The target was a DSBA-like thioredoxin domain-containing protein: MKPSGRFYYDLVSPFCYFFIKTRAPLEKKMDLLPVPILLGGLFRVQGIKGPAEIDVKRDYTYAACVWKSKQRNVPFQFPKRHPFSSISPQRLLLQQNADWAMVDRAFDFVWAQGNDPEVQWEDFCEALHLPRSTPKPADKTVKEALIQNTSDAAARNVFGVPSVELNNRVFWGNDHVEWLMEYIDNPDMFRDPAYLKLLETENPLVKPSKL

The starting minibinder was: SLEEQLEELAEAMGNRNFAKSLYEFFKEIDIELGKEFLKEVKGKGLTPSEVFLKLAQFVKEKDPEAYDEFF

Structure prediction before any mutation:
Amino acid sequence: MKPSGRFYYDLVSPFCYFFIKTRAPLEKKMDLLPVPILLGGLFRVQGIKGPAEIDVKRDYTYAACVWKSKQRNVPFQFPKRHPFSSISPQRLLLQQNADWAMVDRAFDFVWAQGNDPEVQWEDFCEALHLPRSTPKPADKTVKEALIQNTSDAAARNVFGVPSVELNNRVFWGNDHVEWLMEYIDNPDMFRDPAYLKLLETENPLVKPSKL
Amino acid sequence: SLEEQLEELAEAMGNRNFAKSLYEFFKEIDIELGKEFLKEVKGKGLTPSEVFLKLAQFVKEKDPEAYDEFF
């Protein structure tokens, strides 16, 4: 019986794209429920800046994405602007209860073809197999649901995307899929004293700061 | 000041980075709204994710354009 977990994603993240395009080995071991959230919301909850807000980090991250695309042999193009606003696109994916096929189309539109879904909205809708005239979601319930998804993810200790949550454990990024697959095969992994001992490690940097 | 009030909230919640994030957010849109928001959440024992929900709801009511821009 395959376990089922949540896959948290934001269309603004190229690392979500890389995860999505190479997810087949993980899908042999578990079912993944795609859950749209706002990466900017996670950053706000944690009080951190995204890499695009620091020029040298932005440059490094983008170069690493180009390298990763070649390593994984996937089509890859940055949109003209990054970060683009993913709020309306994520609201649409939530509104549509997007399955993996729709999620794949959305990420291909942005990251395989280098498009900005906020500005190229009609083309984005068409790529999702929706009418070009589909409006940006204005429904109060949809807007609130996306915020609720983001808050719930943060409460479950999701701090970035891509992330997989299984059994109240979070595995973040592309580099830890093998760790997740090992955890699936050994659910008692975290009872190892090496992991338990981490609770004893003090963080001396946790204290009030002046803004 | 708003910064000092948000630091008090962060101290009560044990999350200094969150207070800094709230300060930067309200500095960008409207510091006076930040003072109103603090009044709504101060002293209620809310977690950072709960404050985030309240923040989104507050901004939706007070500045719908900012809500659609940031949430």

The site was mostly helical. On the target, Gly41, Arg44 and Val45 formed one side, and the helix running through Lys140, Lys143, Glu144, Ile147, Ser151 and Ala155 formed the other. The binder's helix 4 placed Phe52 between them, while its helix 2 laid Phe18 and Phe25 against target Arg44. Binder Asp68, in helix 5, made salt bridges with target Arg91 and Lys143. All structures and binding effects here were computed, and experiments might show something different.

The first mutant combined N17G, F70A and F71Y, which together were predicted to be harmful. In the starting design, binder Asn17 in helix 2 had rested on target Gly47, Phe70 in helix 5 had grazed Arg44 and Ile87, and the terminal Phe71 had covered Ile147. The mutant could not be placed reliably on the target. Removing one ring and making its neighbour more polar may have weakened the binder's end, but no edit could be singled out, and all were dropped.

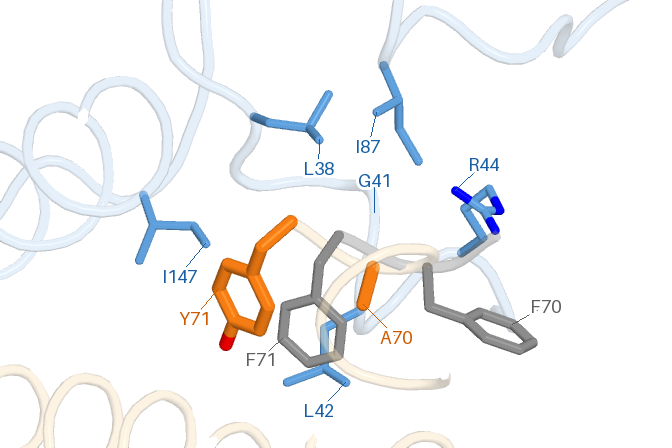
F71Y and F70A near target Arg44, Ile87 and Ile147, with old side chains in gray, new ones in orange and target residues in blue. These views use one predicted model apiece and draw its polar contacts as dashes; some don't hold up in repeat predictions, and the text doesn't count them.

L55M and K60R, both in helix 4, were predicted to be helpful, and this mutant became the running best. Binder Leu55 had only brushed target Arg44, whereas the longer, more flexible methionine lay against it, plausibly using the nonpolar stem of the arginine. Arg60 kept the salt bridge Lys60 had made with target Glu144 and also packed against that residue, although it remained close to the like charge of Lys140. Binder Phe52 lost its contact with target Ile147, so the predicted gain came despite a small sacrifice.

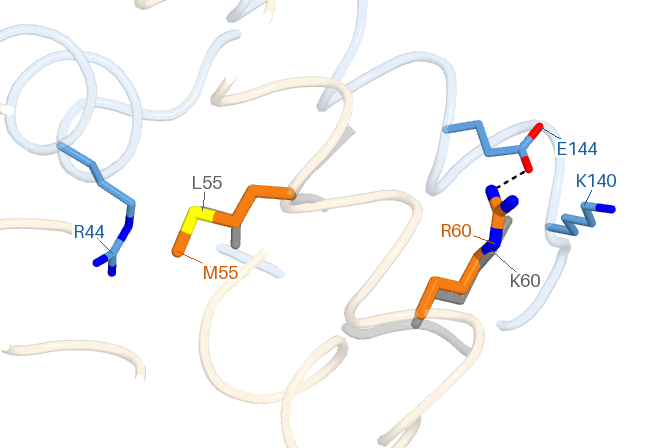
K60R and L55M with target Arg44, Lys140 and Glu144.

Adding A12R and F25Y was predicted to be harmful, and neither was kept. Binder Ala12, in helix 1, had made backbone hydrogen bonds with Lys210 and Leu211 at the target's C-terminus, and Arg12 retained only the Lys210 bond. Tyr25 sat on target Arg44 much as the phenylalanine had. Binder Phe52 regained Ile147, but Met55 came away from Arg44, which may have undone part of the previous gain.

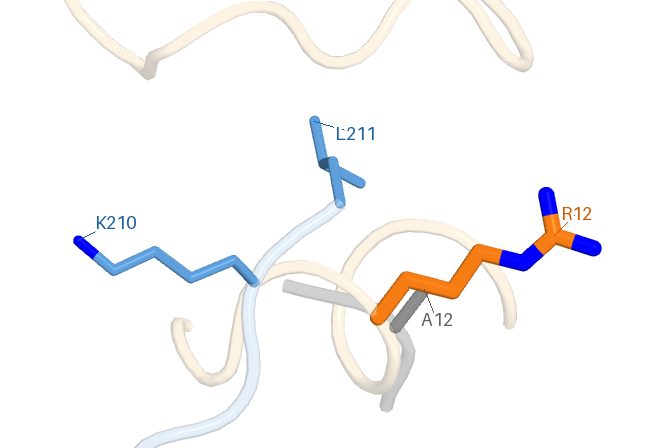
A12R beside target Lys210 and Leu211.

The next mutant carried N15R, G43S and F71Y, a set predicted to be very harmful. All lay in binder loops, where Asn15 had just reached target Gln46, Gly43 had no lasting contact, and Phe71 had covered Ile147. No dependable binding arrangement emerged, and the set was discarded. Tyr71 had now appeared in two unsuccessful mutants, hinting that a hydroxyl was unwelcome near Ile147, though replacing the loop glycine could also have strained the binder.

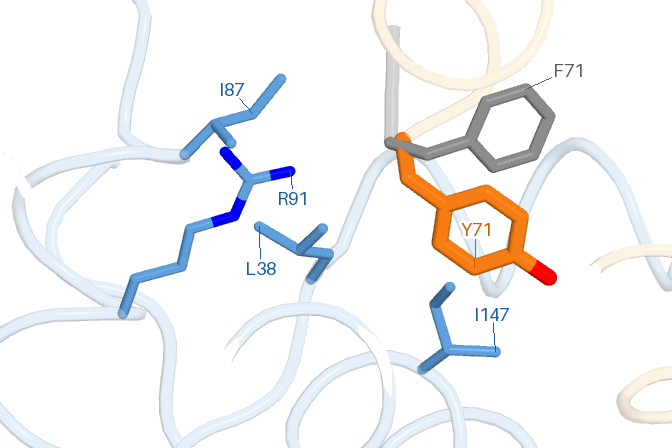
F71Y among target Leu38, Ile87, Arg91 and Ile147.

A12R with F52A and M55D was predicted to be severely harmful, leaving the running best unchanged. Binder Phe52 had spanned target Gly41, Arg44, Val45, Thr150 and Ser151, a space that alanine could hardly fill. Aspartate might have seemed a natural partner for target Arg44, but it lacked the reach and nonpolar surface of Met55. The mutant had no trustworthy pose, so these explanations remained inferences, and the repeated edit at Ala12 could have contributed too.

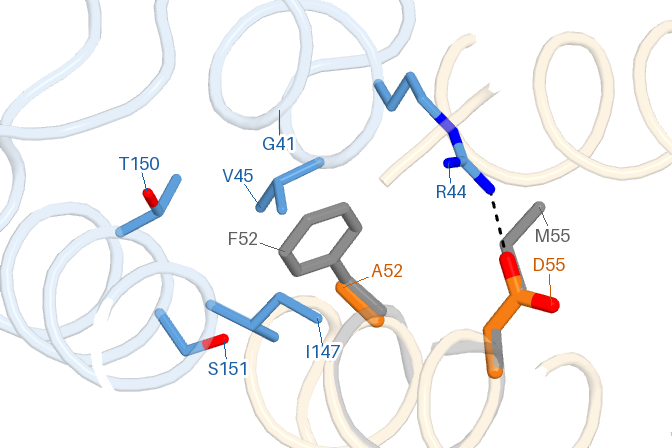
F52A and M55D with target Gly41, Arg44, Val45, Thr150 and Ser151.

The pair Q5L and S49P was predicted to be helpful and was carried forward. Binder position 5, in helix 1, made no stable target contact with either side chain. Near the start of helix 4, where proline is usually well tolerated, Pro49 preserved the backbone hydrogen bond to target Ser151 and the packing on Ala154 and Ala155, and it added Val45. A compact nonpolar ring seemed well suited to these small side chains, although an indirect benefit from Leu5 could not be excluded.

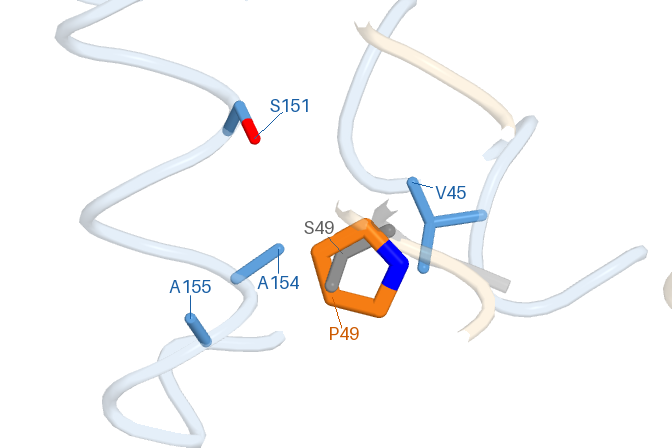
S49P with target Val45, Ser151, Ala154 and Ala155.

F18Y and Y67R came next and were predicted to be strongly harmful. Binder Phe18 had packed against target Arg44 and Val45, and Tyr67, in helix 5, against Lys143. The mutant had no well-defined position on the target and was set aside. Arginine would have brought a positive charge up to Lys143, while the new hydroxyl at position 18 might have been awkward beside Val45. Either could have accounted for the result.

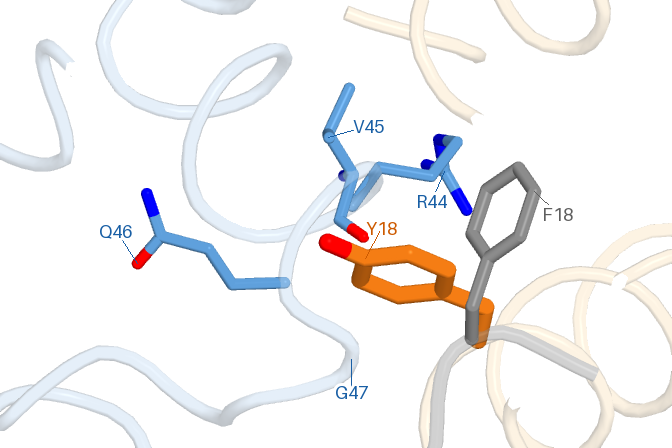
F18Y near target Arg44, Val45, Gln46 and Gly47, with the mutant laid onto the earlier design's pose.

A mutant with R16T and P49Y was predicted to be highly harmful, and it was not retained. Binder Arg16, in helix 2, had no persistent target contact, but Pro49 had nestled against Val45, Ala154 and Ala155. The mutant could not be docked with confidence. Since serine and proline had both fitted at position 49, the likeliest reading was that tyrosine was too large, though threonine might also have unsettled helix 2.

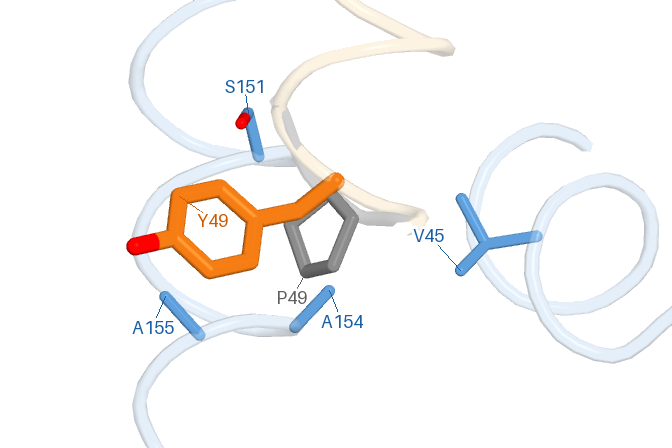
P49Y with target Val45, Ser151, Ala154 and Ala155.

Together, R60L, D63N and Y67F were predicted to be helpful, giving a new running best. Binder Leu60 gave up the salt bridge with target Glu144, but it also removed the positive charge beside Lys140 and packed against both residues. Phe67 kept the tyrosine's contact with Lys143 and extended to Ile147, while loop position 63 stayed clear of the target. Elsewhere, binder Leu53 gained Ile147 and Asn17 eased away from Gly47. The pattern suggested that this charged target helix could be bound well through the hydrocarbon parts of its side chains.

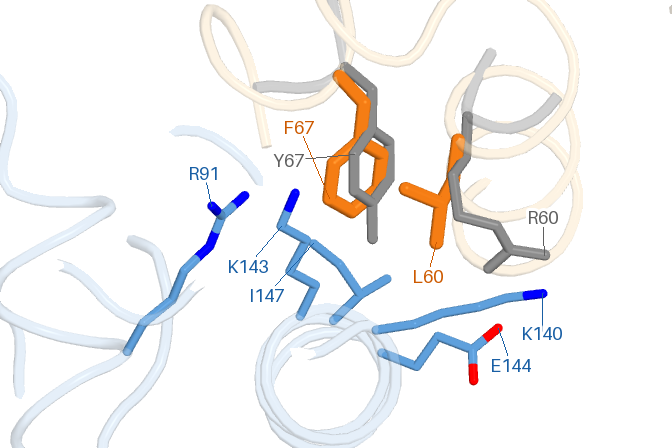
Y67F and R60L with target Lys140, Lys143, Glu144 and Ile147.

The combination of F52L, M55L and F70M was predicted to be very harmful and was rejected. Binder Leu52 held only target Gly41 and Val45, losing the ring's contacts with Arg44, Ile147, Thr150 and Ser151. Leu55 again only skimmed Arg44. Met70 gained a backbone hydrogen bond to Arg44, but binder Ser21 lost the bond it had by then formed to that residue's backbone, Phe25 left Arg44, and Pro49 left Val45. A smaller central side chain appeared to loosen much of the interface, although the accompanying edits may have shared responsibility.

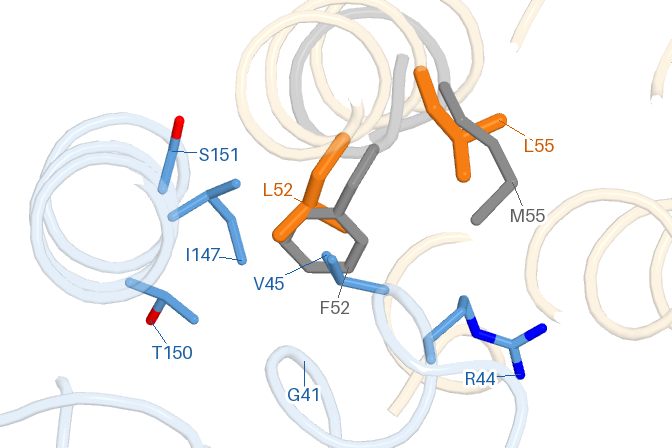
F52L and M55L with target Gly41, Arg44, Val45, Ile147, Thr150 and Ser151.

F18W and F71W were predicted to be harmful by a wide margin, so both phenylalanines stayed. Binder Trp71 added target Ile87 to its contact with Ile147, and Phe70 gained a backbone hydrogen bond to Arg44. However, Trp18 kept Arg44 without reaching Val45, and binder Ser21, Phe25 and Met55 all lost their hold on Arg44. The bulkier rings may have shifted the binder, buying a peripheral contact at the expense of the cluster around the arginine.

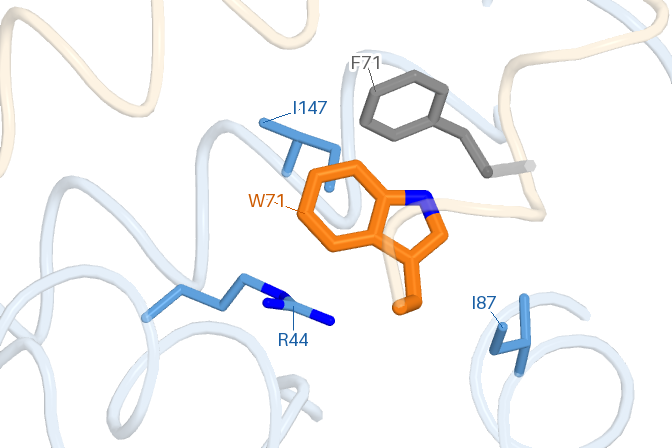
F71W with target Arg44, Ile87 and Ile147, with the old binder laid onto the new pose.

For P49S with F52I, the predicted effect was severely harmful, and neither edit survived. Binder Ser49 kept the hydrogen bond to target Ser151 and the contact with Ala154, but lost Val45 and Ala155. Ile52 touched only Arg44 and Val45, no longer reaching Gly41 or the opposite helix, and binder Phe25 slipped off Arg44. Serine had been workable in the starting design, so suspicion fell mainly on the isoleucine, which, like leucine, seemed too small to bridge the site.

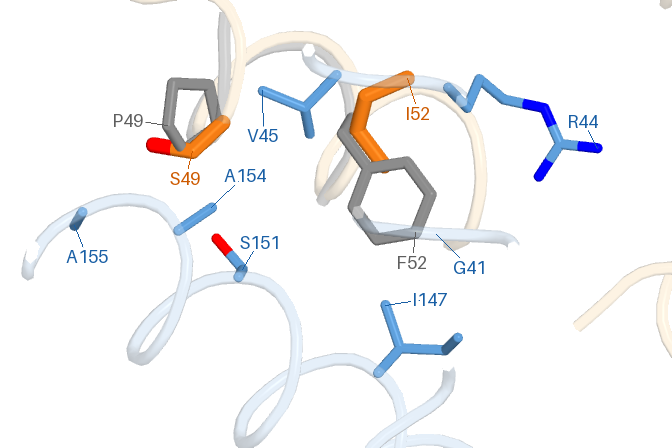
F52I and P49S with target Gly41, Arg44, Val45, Ile147, Ser151, Ala154 and Ala155.

N17A and A56G were predicted to be helpful, and both entered the running best. Binder Ala17 made the same glancing contact with target Gln46 and Gly47 as the asparagine. In helix 4, Gly56 only grazed Ile147, where alanine had packed, and Phe52 lost Ile147 as well. The contacts did not explain the improvement. Alanine may have stabilised helix 2, or glycine may have relieved crowding.

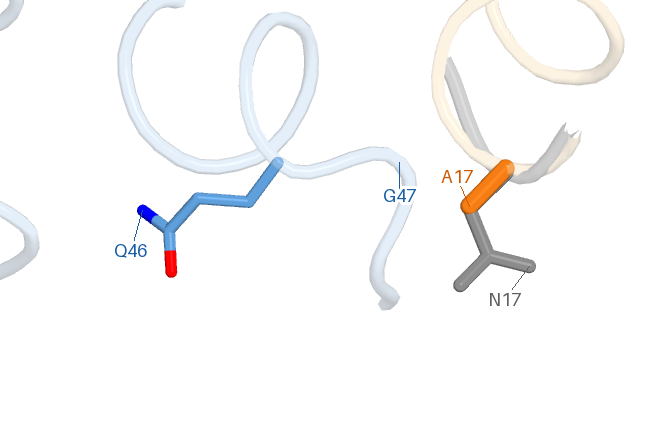
N17A beside target Gln46 and Gly47.

E61D with F70Y was predicted to be harmless but offered no real gain, so the running best stood. Binder position 61, in helix 4, had no stable target contact with either acid. Tyr70 touched target Arg44 and Ile87 as lightly as phenylalanine had, suggesting that there was room for the hydroxyl but little for it to do.

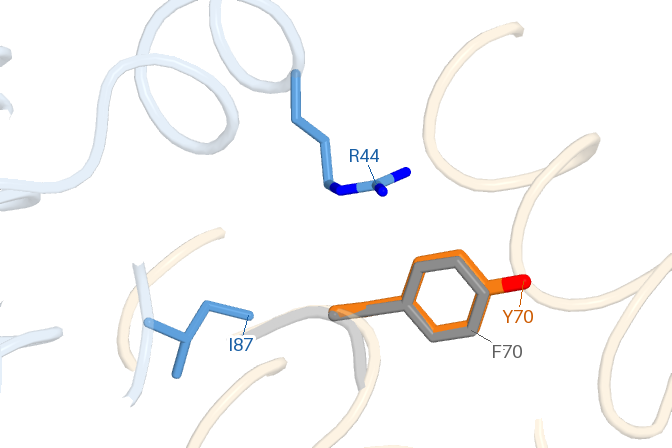
F70Y with target Arg44 and Ile87.

Combining K20R, K44Q and F70Y was also predicted to be harmless, and these edits were not adopted. Binder positions 20, in helix 2, and 44, in a loop, stayed away from the target before and after. Tyr70 again only brushed target Arg44 and Ile87, consistent with a tolerant position at the rim.

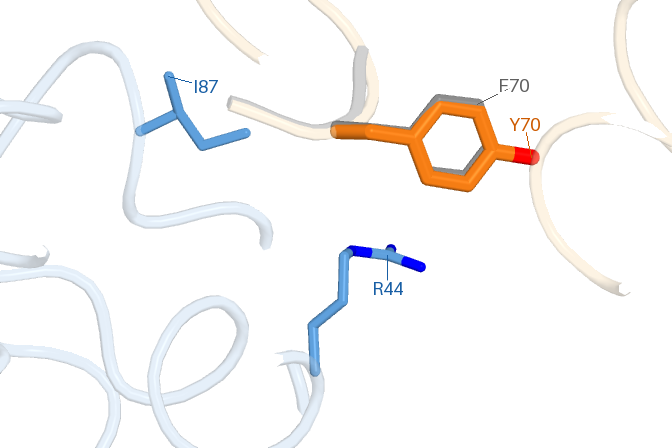
F70Y in this mutant, beside target Arg44 and Ile87.

The best design overall carried Q5L, N17A, S49P, L55M, A56G, K60L (by way of arginine), D63N and Y67F. It was predicted to be far better than the start, with a confidently modelled interface.

Its sequence was: SLEELLEELAEAMGNRAFAKSLYEFFKEIDIELGKEFLKEVKGKGLTPPEVFLKMGQFVLEKNPEAFDEFF

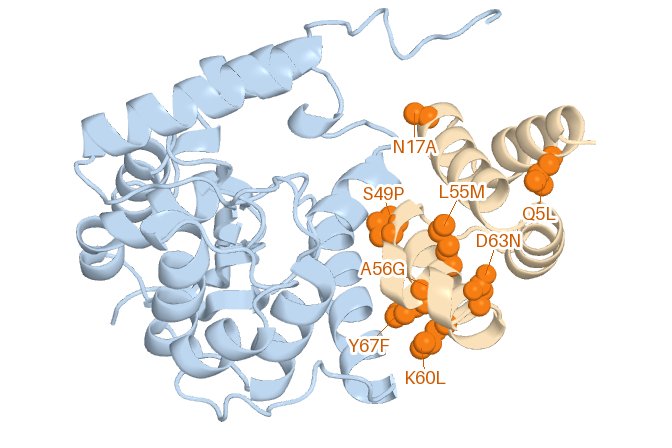
The whole final complex, with the target in pale blue, the binder in pale orange and side chains that differ from the start as orange spheres.

The predictions favored a binder centred on Phe52, its ring reaching from target Gly41, Arg44 and Val45 across to Thr150 and Ser151. Target Arg44 was best surrounded by binder Phe18, Phe25 and Met55, with Ser21 bonding to its backbone. Binder position 49 suited a compact residue, preferably proline, against target Val45, Ala154 and Ala155. Along the target helix from Lys140 to Gln148, the preference was for nonpolar side chains, namely binder Leu53, Leu60, Phe67 and Phe71, with Asp68 pairing with target Arg91 and Lys143.

The changes to avoid, all judged from combined edits, were smaller side chains at binder position 52, bulk at 49, larger or more polar rings at 18 and 71, an acid at 55 and a positive charge at 67. Above all, the predictions favored keeping the central ring and the packing around target Arg44 intact.